# A two-helix minibinder against FlgC

A phenylalanine, flanked by methionines and threonines, lies at the middle of a largely helical site on FlgC, a flagellar basal-body rod protein from Gammaproteobacteria. An 82-residue minibinder covers this site with an N-terminal loop and two helices. All structures and binding effects described here are computed, and none is measured.

Target sequence: MSFDSIYRIAGSSMNAQTVRLNTVASNLANTDSAAANPADVYQARKPMFAAVYENNSLTRGVGLGGAHVQVLDVVTSGAEPKRRYEPGNPLADGEGYVYYPDINEIEEMTDMMSATRSFETGVEVLNRVKSMQQSLLRLGEV

Starting binder: RKLKDRDFDDDRLRRLLKNLEIINEIFAKLKKIADSPDDDDDDSDELRELKKELKGPVEAFNEEFQDLMEDIEEDEDEDEDD

Predicted starting complex, target first:
Amino acid sequence: MSFDSIYRIAGSSMNAQTVRLNTVASNLANTDSAAANPADVYQARKPMFAAVYENNSLTRGVGLGGAHVQVLDVVTSGAEPKRRYEPGNPLADGEGYVYYPDINEIEEMTDMMSATRSFETGVEVLNRVKSMQQSLLRLGEV
Amino acid sequence: RKLKDRDFDDDRLRRLLKNLEIINEIFAKLKKIADSPDDDDDDSDELRELKKELKGPVEAFNEEFQDLMEDIEEDEDEDEDD
């Protein structure tokens, strides 16, 4: 396995965390996007991941250890909108209900913090691989 | 040439981490408000303003990350014999 392959694996893992981050940001921006028709309500987005296994001494040496994730898709959650009785709201339907996205803000914030920490780990892997590569270049030049 | 130094620069990685730090600080404030079961209205306005503050750092982060991924992919292509 080459250093370029390790950079690609780290970059792919970091990309997965970026998708998580953007998905959470979109969901949080839309938590108050009410609608009179439940079909028009913003649906929370969820990334889907698969585990990808790499098992060699180089990936273990840089902390990628055995498995990493790839994004398969970003889908809508399929969760039903939350219904609230707000008859004074201009968006209320004929029965006085307004519909909101089914988003758990605390879970979204927790996911965001997990995604940013995982991304930081990816940056550390890139720095480690770069240091190893520079050390090899110095040995070849001396 | 020999094994080459990577083209992505340390300043880009620093900027990425800085934007994440800003994003994490905003989320920590949001989470603290959401975890507090106190009433009430002031929290709703503060949550809305903090959610607005996310847009800039997230956009900056995304732009820097896209540039990073392009650099990683370009270096792969440079290794092909042409």

Each round changes the template, meaning the best design so far.

## The edges of the site

Round 1 combines R1S, at a loop position without lasting target contact, with A34H in helix 1, where alanine rests against the target's Ile106 and Met109. The variant ranks higher and becomes the template. Binder Ser1 stays free, while His34 keeps the contact with target Met109 and hydrogen-bonds to Glu105. That polar contact is a plausible source of the gain, although neither change is tested alone.

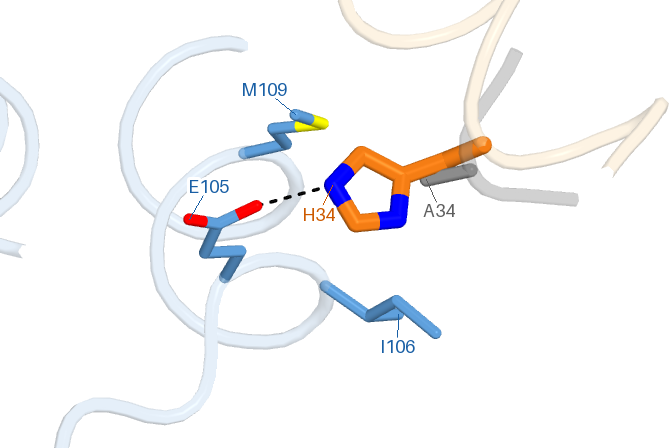
A34H beside target Glu105, Ile106 and Met109, with the old side chain in gray, the new one in orange and target residues in blue. Here and below, any dashes link polar atoms that lie close in one sampled model; the discussion ignores those that don't recur across predictions.

Round 2 makes L30F, H34P and I72F. Binder Leu30 and His34 both touch target Met109, the histidine also bonds to Glu105, and the isoleucine in helix 2 meets target Tyr7. The calculation strongly disfavors this set and yields no reliable pose. Proline lacks the backbone amide hydrogen that helices use, and the phenylalanines may crowd their neighbors.

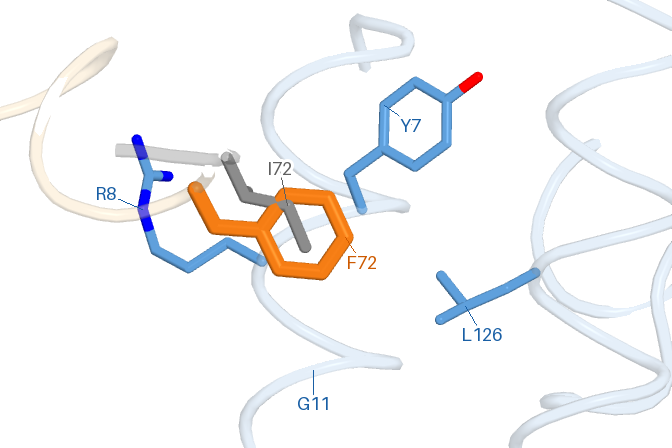
I72F with target Tyr7, Arg8, Gly11 and Leu126.

Round 3 introduces L3E, F65M and D79V. The leucine grazes target Gln134, the phenylalanine lies against Met14, Asn15, Thr18 and Phe119, and the aspartate sits near the like-charged Asp4. The ranking hardly moves, so the template stays. Binder Met65 reaches the same partners as the ring, suggesting that a long, flexible nonpolar chain can substitute. The glutamate only brushes target Leu137, and the valine finds no stable partner.

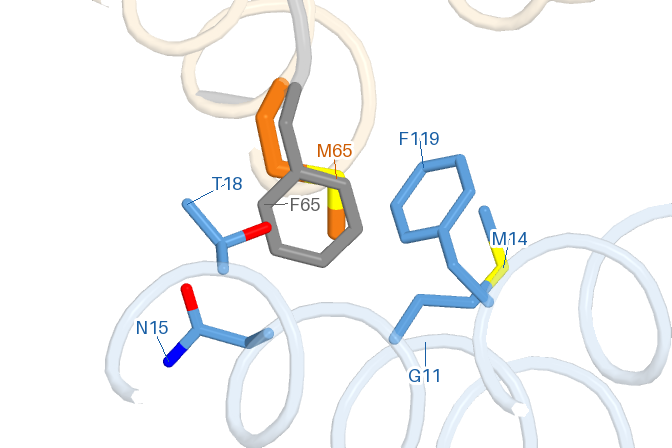
F65M among target Gly11, Met14, Asn15, Thr18 and Phe119.

In round 4, D9T replaces an aspartate lying against target Lys130. Alongside it, K51M replaces a helix 2 lysine that touches target Leu28, hydrogen-bonds to Thr31 and forms a salt bridge with Glu105. The pair ranks far lower, with no dependable placement on FlgC. Methionine resembles the lysine's hydrocarbon stem but lacks its charged tip, so lost polar contacts are a likely cause.

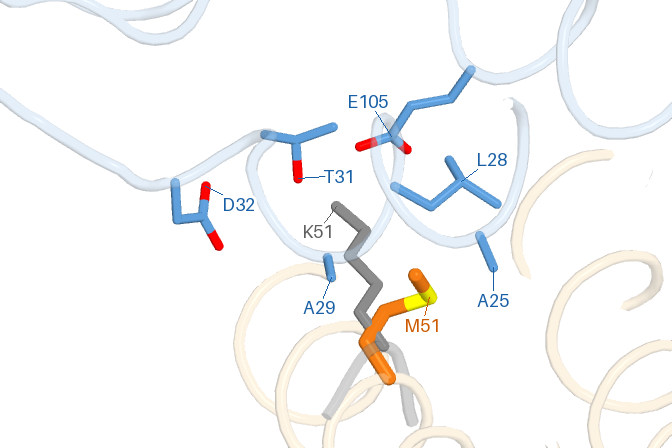
K51M, laid onto the earlier design's pose, near target Leu28, Thr31, Asp32 and Glu105.

Round 5 pairs F8H, where the loop meets target Tyr7, with L17Y, where helix 1 meets target Val123. This design is expected to be a much weaker binder, and its pose is uncertain. Histidine is more polar than phenylalanine and tyrosine bulkier than leucine, so either could disturb a nonpolar contact.

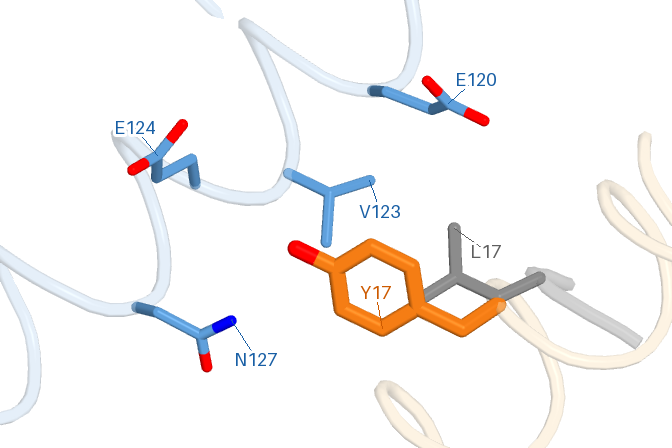
L17Y beside target Glu120, Val123, Glu124 and Asn127.

Round 6 tries K31I, I72E and E76R. The lysine skims target Met109 and Met113, the isoleucine contacts Tyr7, and the glutamate forms a salt bridge with Arg8. The variant is far inferior by the score and cannot be placed with confidence. Arginine facing target Arg8 probably turns attraction into repulsion, and glutamate may be a poor partner for the tyrosine ring.

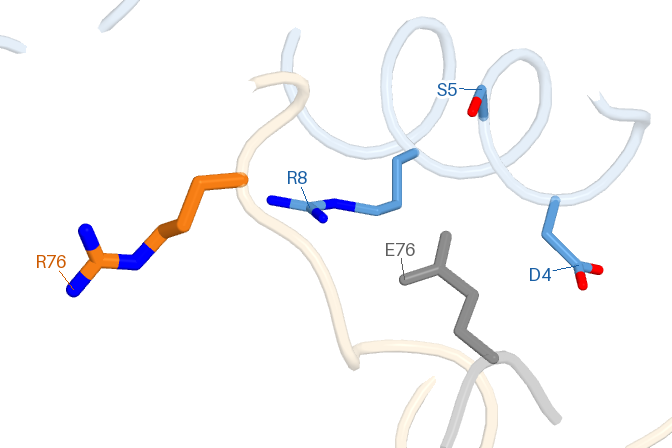
E76R, laid onto the earlier design's pose, with target Asp4, Ser5 and Arg8.

## The methionine patch

Round 7 brings F27L and L68F. In helix 1, binder Phe27 contacts target Val24, Leu28, Met109 and Met112; in helix 2, binder Leu68 only just reaches target Met14 and Leu126. The calculation favors the pair, and both changes are carried forward. The new leucine lies on target Met109, Met112 and Met113, and the new phenylalanine settles against Leu126. Binder Leu54 also gains contact with target Met112, and binder Lys51 a salt bridge with target Asp32. Redistributing bulk may let the helices seat better.

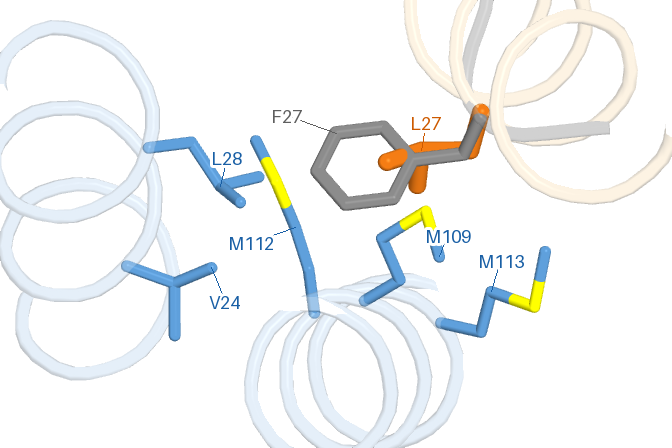
F27L among target Val24, Leu28, Met109, Met112 and Met113.

Round 8 combines the reversal L27F with K31D and L54N. Binder Leu27 covers the target's methionine patch, Lys31 skirts it, and Leu54 rests on target Met112. The result ranks far below the template, without a trustworthy pose. Since earlier templates accommodate Phe27, the short polar side chains beside the methionines are the likelier problem.

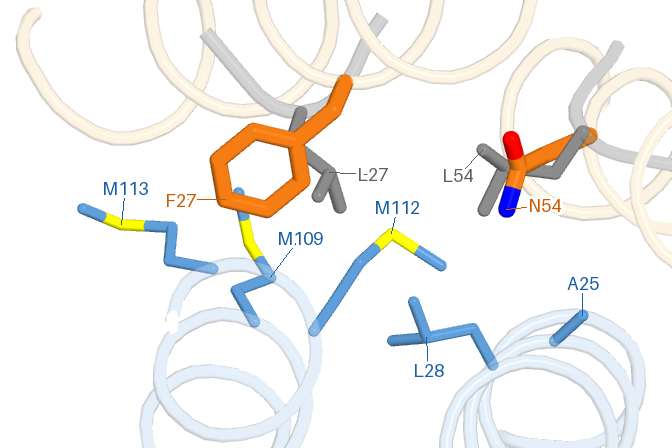
L27F and L54N with target Ala25, Leu28, Met109, Met112 and Met113.

The changes in round 9 are L3A, L54Y and E76N, at residues that respectively touch target Gln133, touch Met112 and pair with Arg8. A much weaker binder is predicted. The alanine loses contact, the tyrosine spreads over target Ala25, Leu28 and Met112, and the asparagine trades the salt bridge for a hydrogen bond. These contacts do not readily explain so large a drop, though tyrosine may be too bulky here.

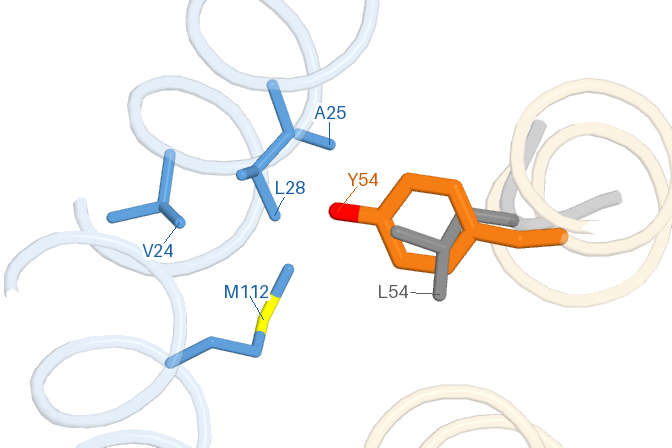
L54Y beside target Val24, Ala25, Leu28 and Met112.

## The surroundings of target Phe119

Round 10 applies L20R, N62D and F65L. Binder Leu20 lies on target Thr116 and Phe119, binder Asn62 hydrogen-bonds to target Asn22, and binder Phe65 covers target Met14, Asn15, Thr18 and Phe119. The set is heavily disfavored by the calculation, and no reliable complex emerges. Burying new charges near the middle of the site is probably costly, and leucine may underfill the ring's space.

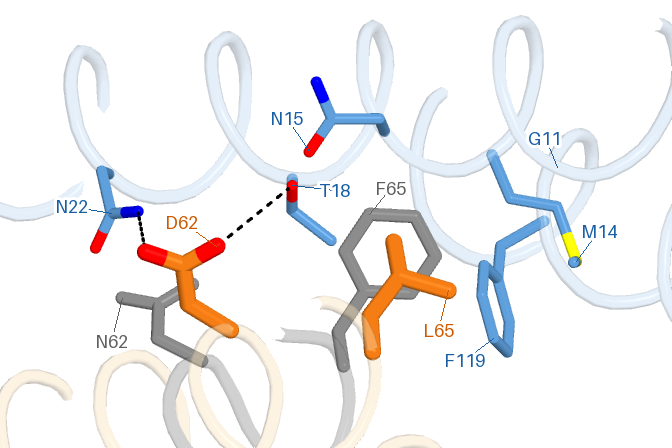
F65L and N62D with target Met14, Asn15, Thr18, Asn22 and Phe119.

Round 11 joins N24H, at an asparagine hydrogen-bonded to target Thr116, with K51I, at the lysine that engages target Leu28, Thr31, Asp32 and Glu105. The variant ranks lower. Histidine preserves the bond to Thr116 and also touches target Met113, whereas isoleucine offers only nonpolar contact with Leu28 and Ala29. As in round 4, suspicion falls on the loss of the lysine's polar interactions.

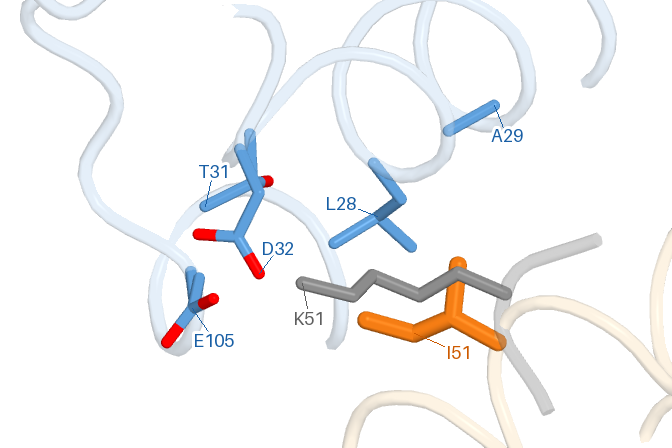
K51I near target Leu28, Ala29, Thr31, Asp32 and Glu105.

Round 12 makes K31L, F61H and D67E. The lysine lightly touches target Met109 and Met113, the phenylalanine rests on Thr18 and Phe119, and the aspartate has no regular partner. Superior by the score, this design becomes the template. Binder Leu31 sits against target Met109, and Glu67 remains free. Binder His61 keeps the old ring's contacts, reaches target Leu21 and hydrogen-bonds to Thr18. Better-matched chemistry at positions 31 and 61 may explain the gain, which comes even though binder Glu76 loses its salt bridge with target Arg8.

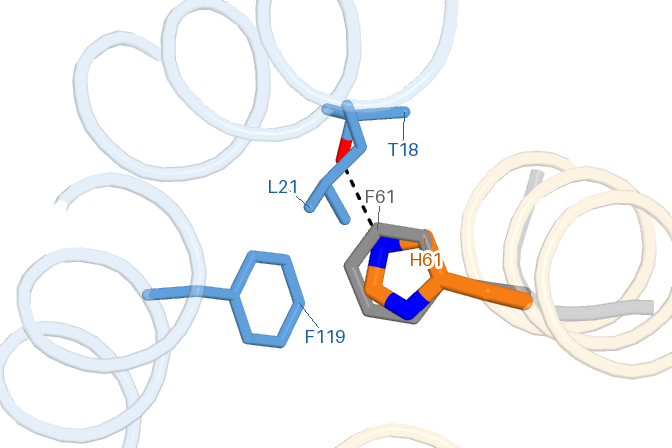
F61H with target Thr18, Leu21 and Phe119.

## The flank around target Tyr7 and Lys130

Round 13 tests R6P, F8I and N24D. The arginine pairs with target Asp4 and touches Tyr7, the phenylalanine contacts Tyr7, Leu126 and Lys130, and the asparagine bonds to Thr116. The variant ranks about level and is not adopted. The proline meets target Lys130 and Gln133, while the isoleucine retains Tyr7 and Lys130, adding a backbone hydrogen bond to the latter. The aspartate keeps its bond to target Thr116 and pairs with Arg117, but approaches the like-charged Glu120. Gains and losses may cancel.

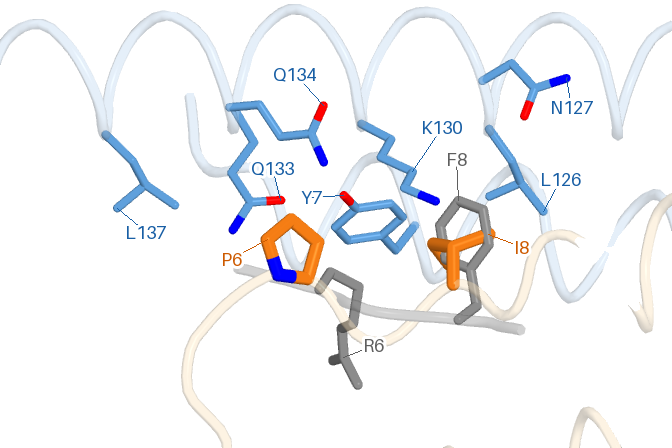
R6P and F8I near target Tyr7, Leu126, Lys130 and Gln133.

In round 14, E76I and D79L replace two helix 2 acids that now lack persistent target contacts. The calculation shows no clear preference, and the template is retained. The isoleucine lies against target Asp4 and Arg8, and the leucine grazes Asp4. Binder Glu80 gains a salt bridge with target Arg8, but the binder's loop loses contacts, perhaps offsetting the benefit.

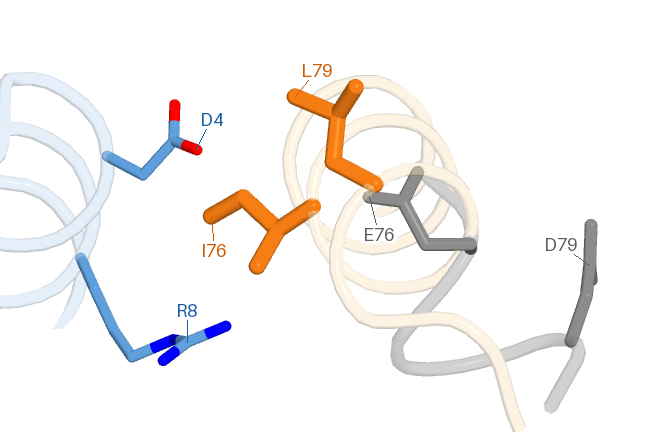
E76I and D79L beside target Asp4 and Arg8, with the old binder laid onto the new pose.

Round 15 changes two loop residues that touch target Leu137, through L3I and D5Q. Predicted binding is essentially unchanged, and neither is kept. The isoleucine contacts target Leu136 and Leu137, while the glutamine moves to Lys130. This stretch of loop seems to accept several arrangements.

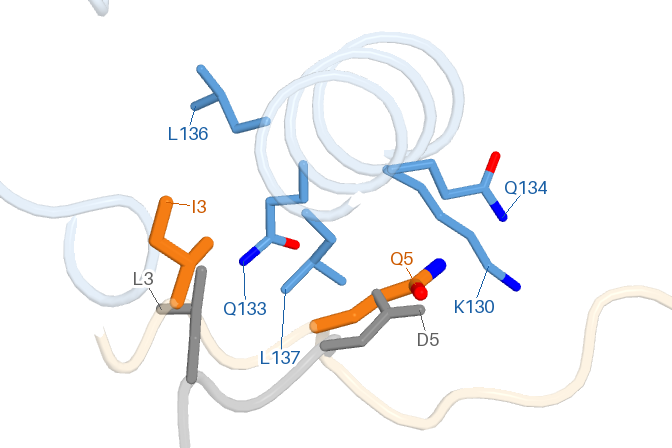
L3I and D5Q with target Lys130, Gln133, Gln134, Leu136 and Leu137.

Round 16 combines D7A, I72L and E76I. Binder Asp7 forms a salt bridge with target Lys130, while the other two residues have no steady partner. The design is expected to be a stronger binder and becomes the template. The alanine gives up the salt bridge, the leucine rests on target Tyr7, and the isoleucine again meets Asp4 and Arg8. The loop's contacts also shift, with binder Lys4 replacing Arg6 as the partner of target Asp4. Because E76I brings no net gain alongside D79L in round 14, the advantage may depend on its new companions.

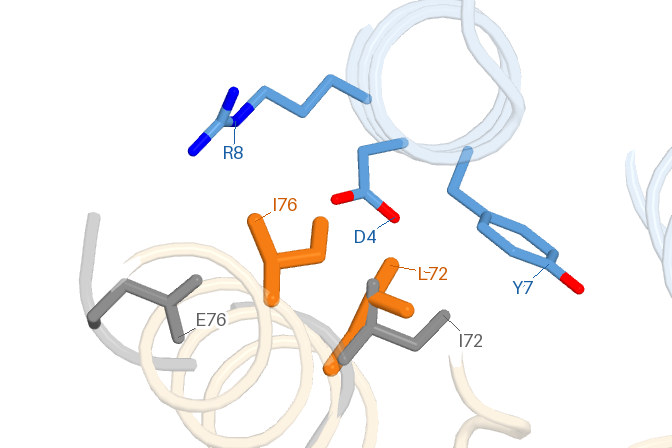
E76I and I72L near target Asp4, Tyr7 and Arg8, with the old binder laid onto the new pose.

Round 17 introduces K51H, M69Q and D77F. The lysine engages target Leu28, Thr31 and Glu105, the methionine covers Gly11, and the aspartate brushes Arg8. This variant ranks far lower, and its pose shifts. Histidine hydrogen-bonds to target Glu105 without the salt bridge, glutamine moves to Thr18, Val19 and Asn22, and phenylalanine finds no lasting contact. Losing both a charged anchor and the nonpolar cover over the glycine may let the binder slide.

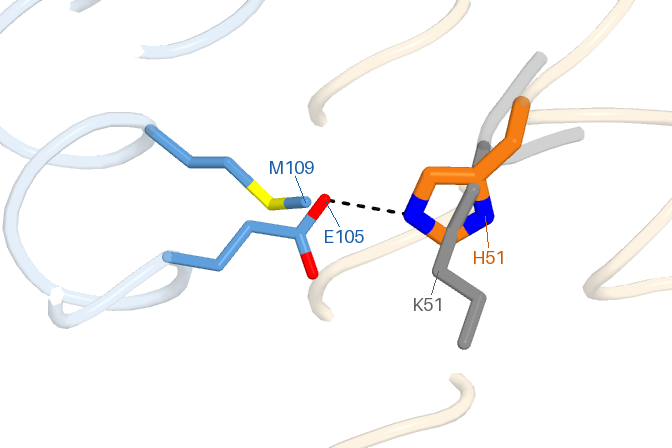
K51H beside target Glu105 and Met109, with the old binder laid onto the new pose.

## The interface as a whole

The best design comes from round 16 and carries R1S, D7A, F27L, K31L, A34H, F61H, D67E, L68F, I72L and E76I. It ranks far higher than the start, and its interface is predicted with confidence.

Final binder: SKLKDRAFDDDRLRRLLKNLEIINEILAKLLKIHDSPDDDDDDSDELRELKKELKGPVEAHNEEFQEFMEDLEEDIDEDEDD

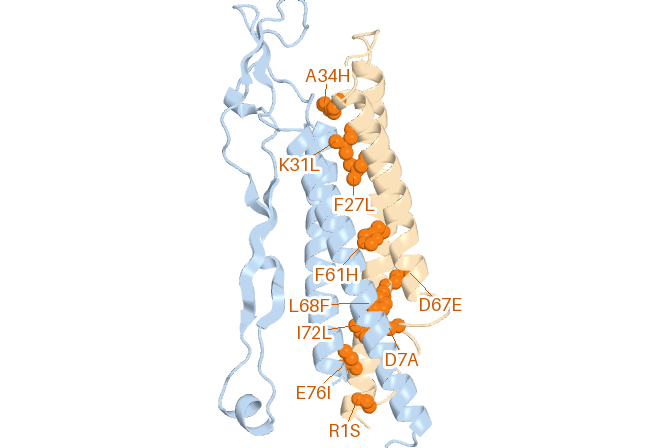
The final complex, with the target in pale blue, the binder in pale orange and side chains that differ from the start as orange spheres.

The predictions favor a nonpolar core with well-placed polar partners, although every preference is inferred from grouped changes. On helix 1, leucines at binder positions 27, 30 and 31 cover the target's methionine patch, joined by Leu54 from helix 2, while binder Leu17 and Leu20 face target Val123 and Phe119. Helix 2 is suited by phenylalanine or methionine at 65, phenylalanine at 68, methionine at 69, leucine at 72 and isoleucine at 76. In the loop, position 8 accepts phenylalanine or isoleucine against target Tyr7.

Among polar residues, the predictions most consistently favor binder Lys51, which reaches target Thr31 and Glu105; every variant lacking it ranks lower. Binder His34, His61, Asn24 and Asn62 supply hydrogen bonds to target Glu105, Thr18, Thr116 and Asn22, respectively. The disfavored designs suggest avoiding proline in helix 1, large aromatic rings at binder positions 17, 30, 54 and 72, acidic or short polar side chains at 31 and 54, buried charge near target Phe119, and positive charge opposite target Arg8.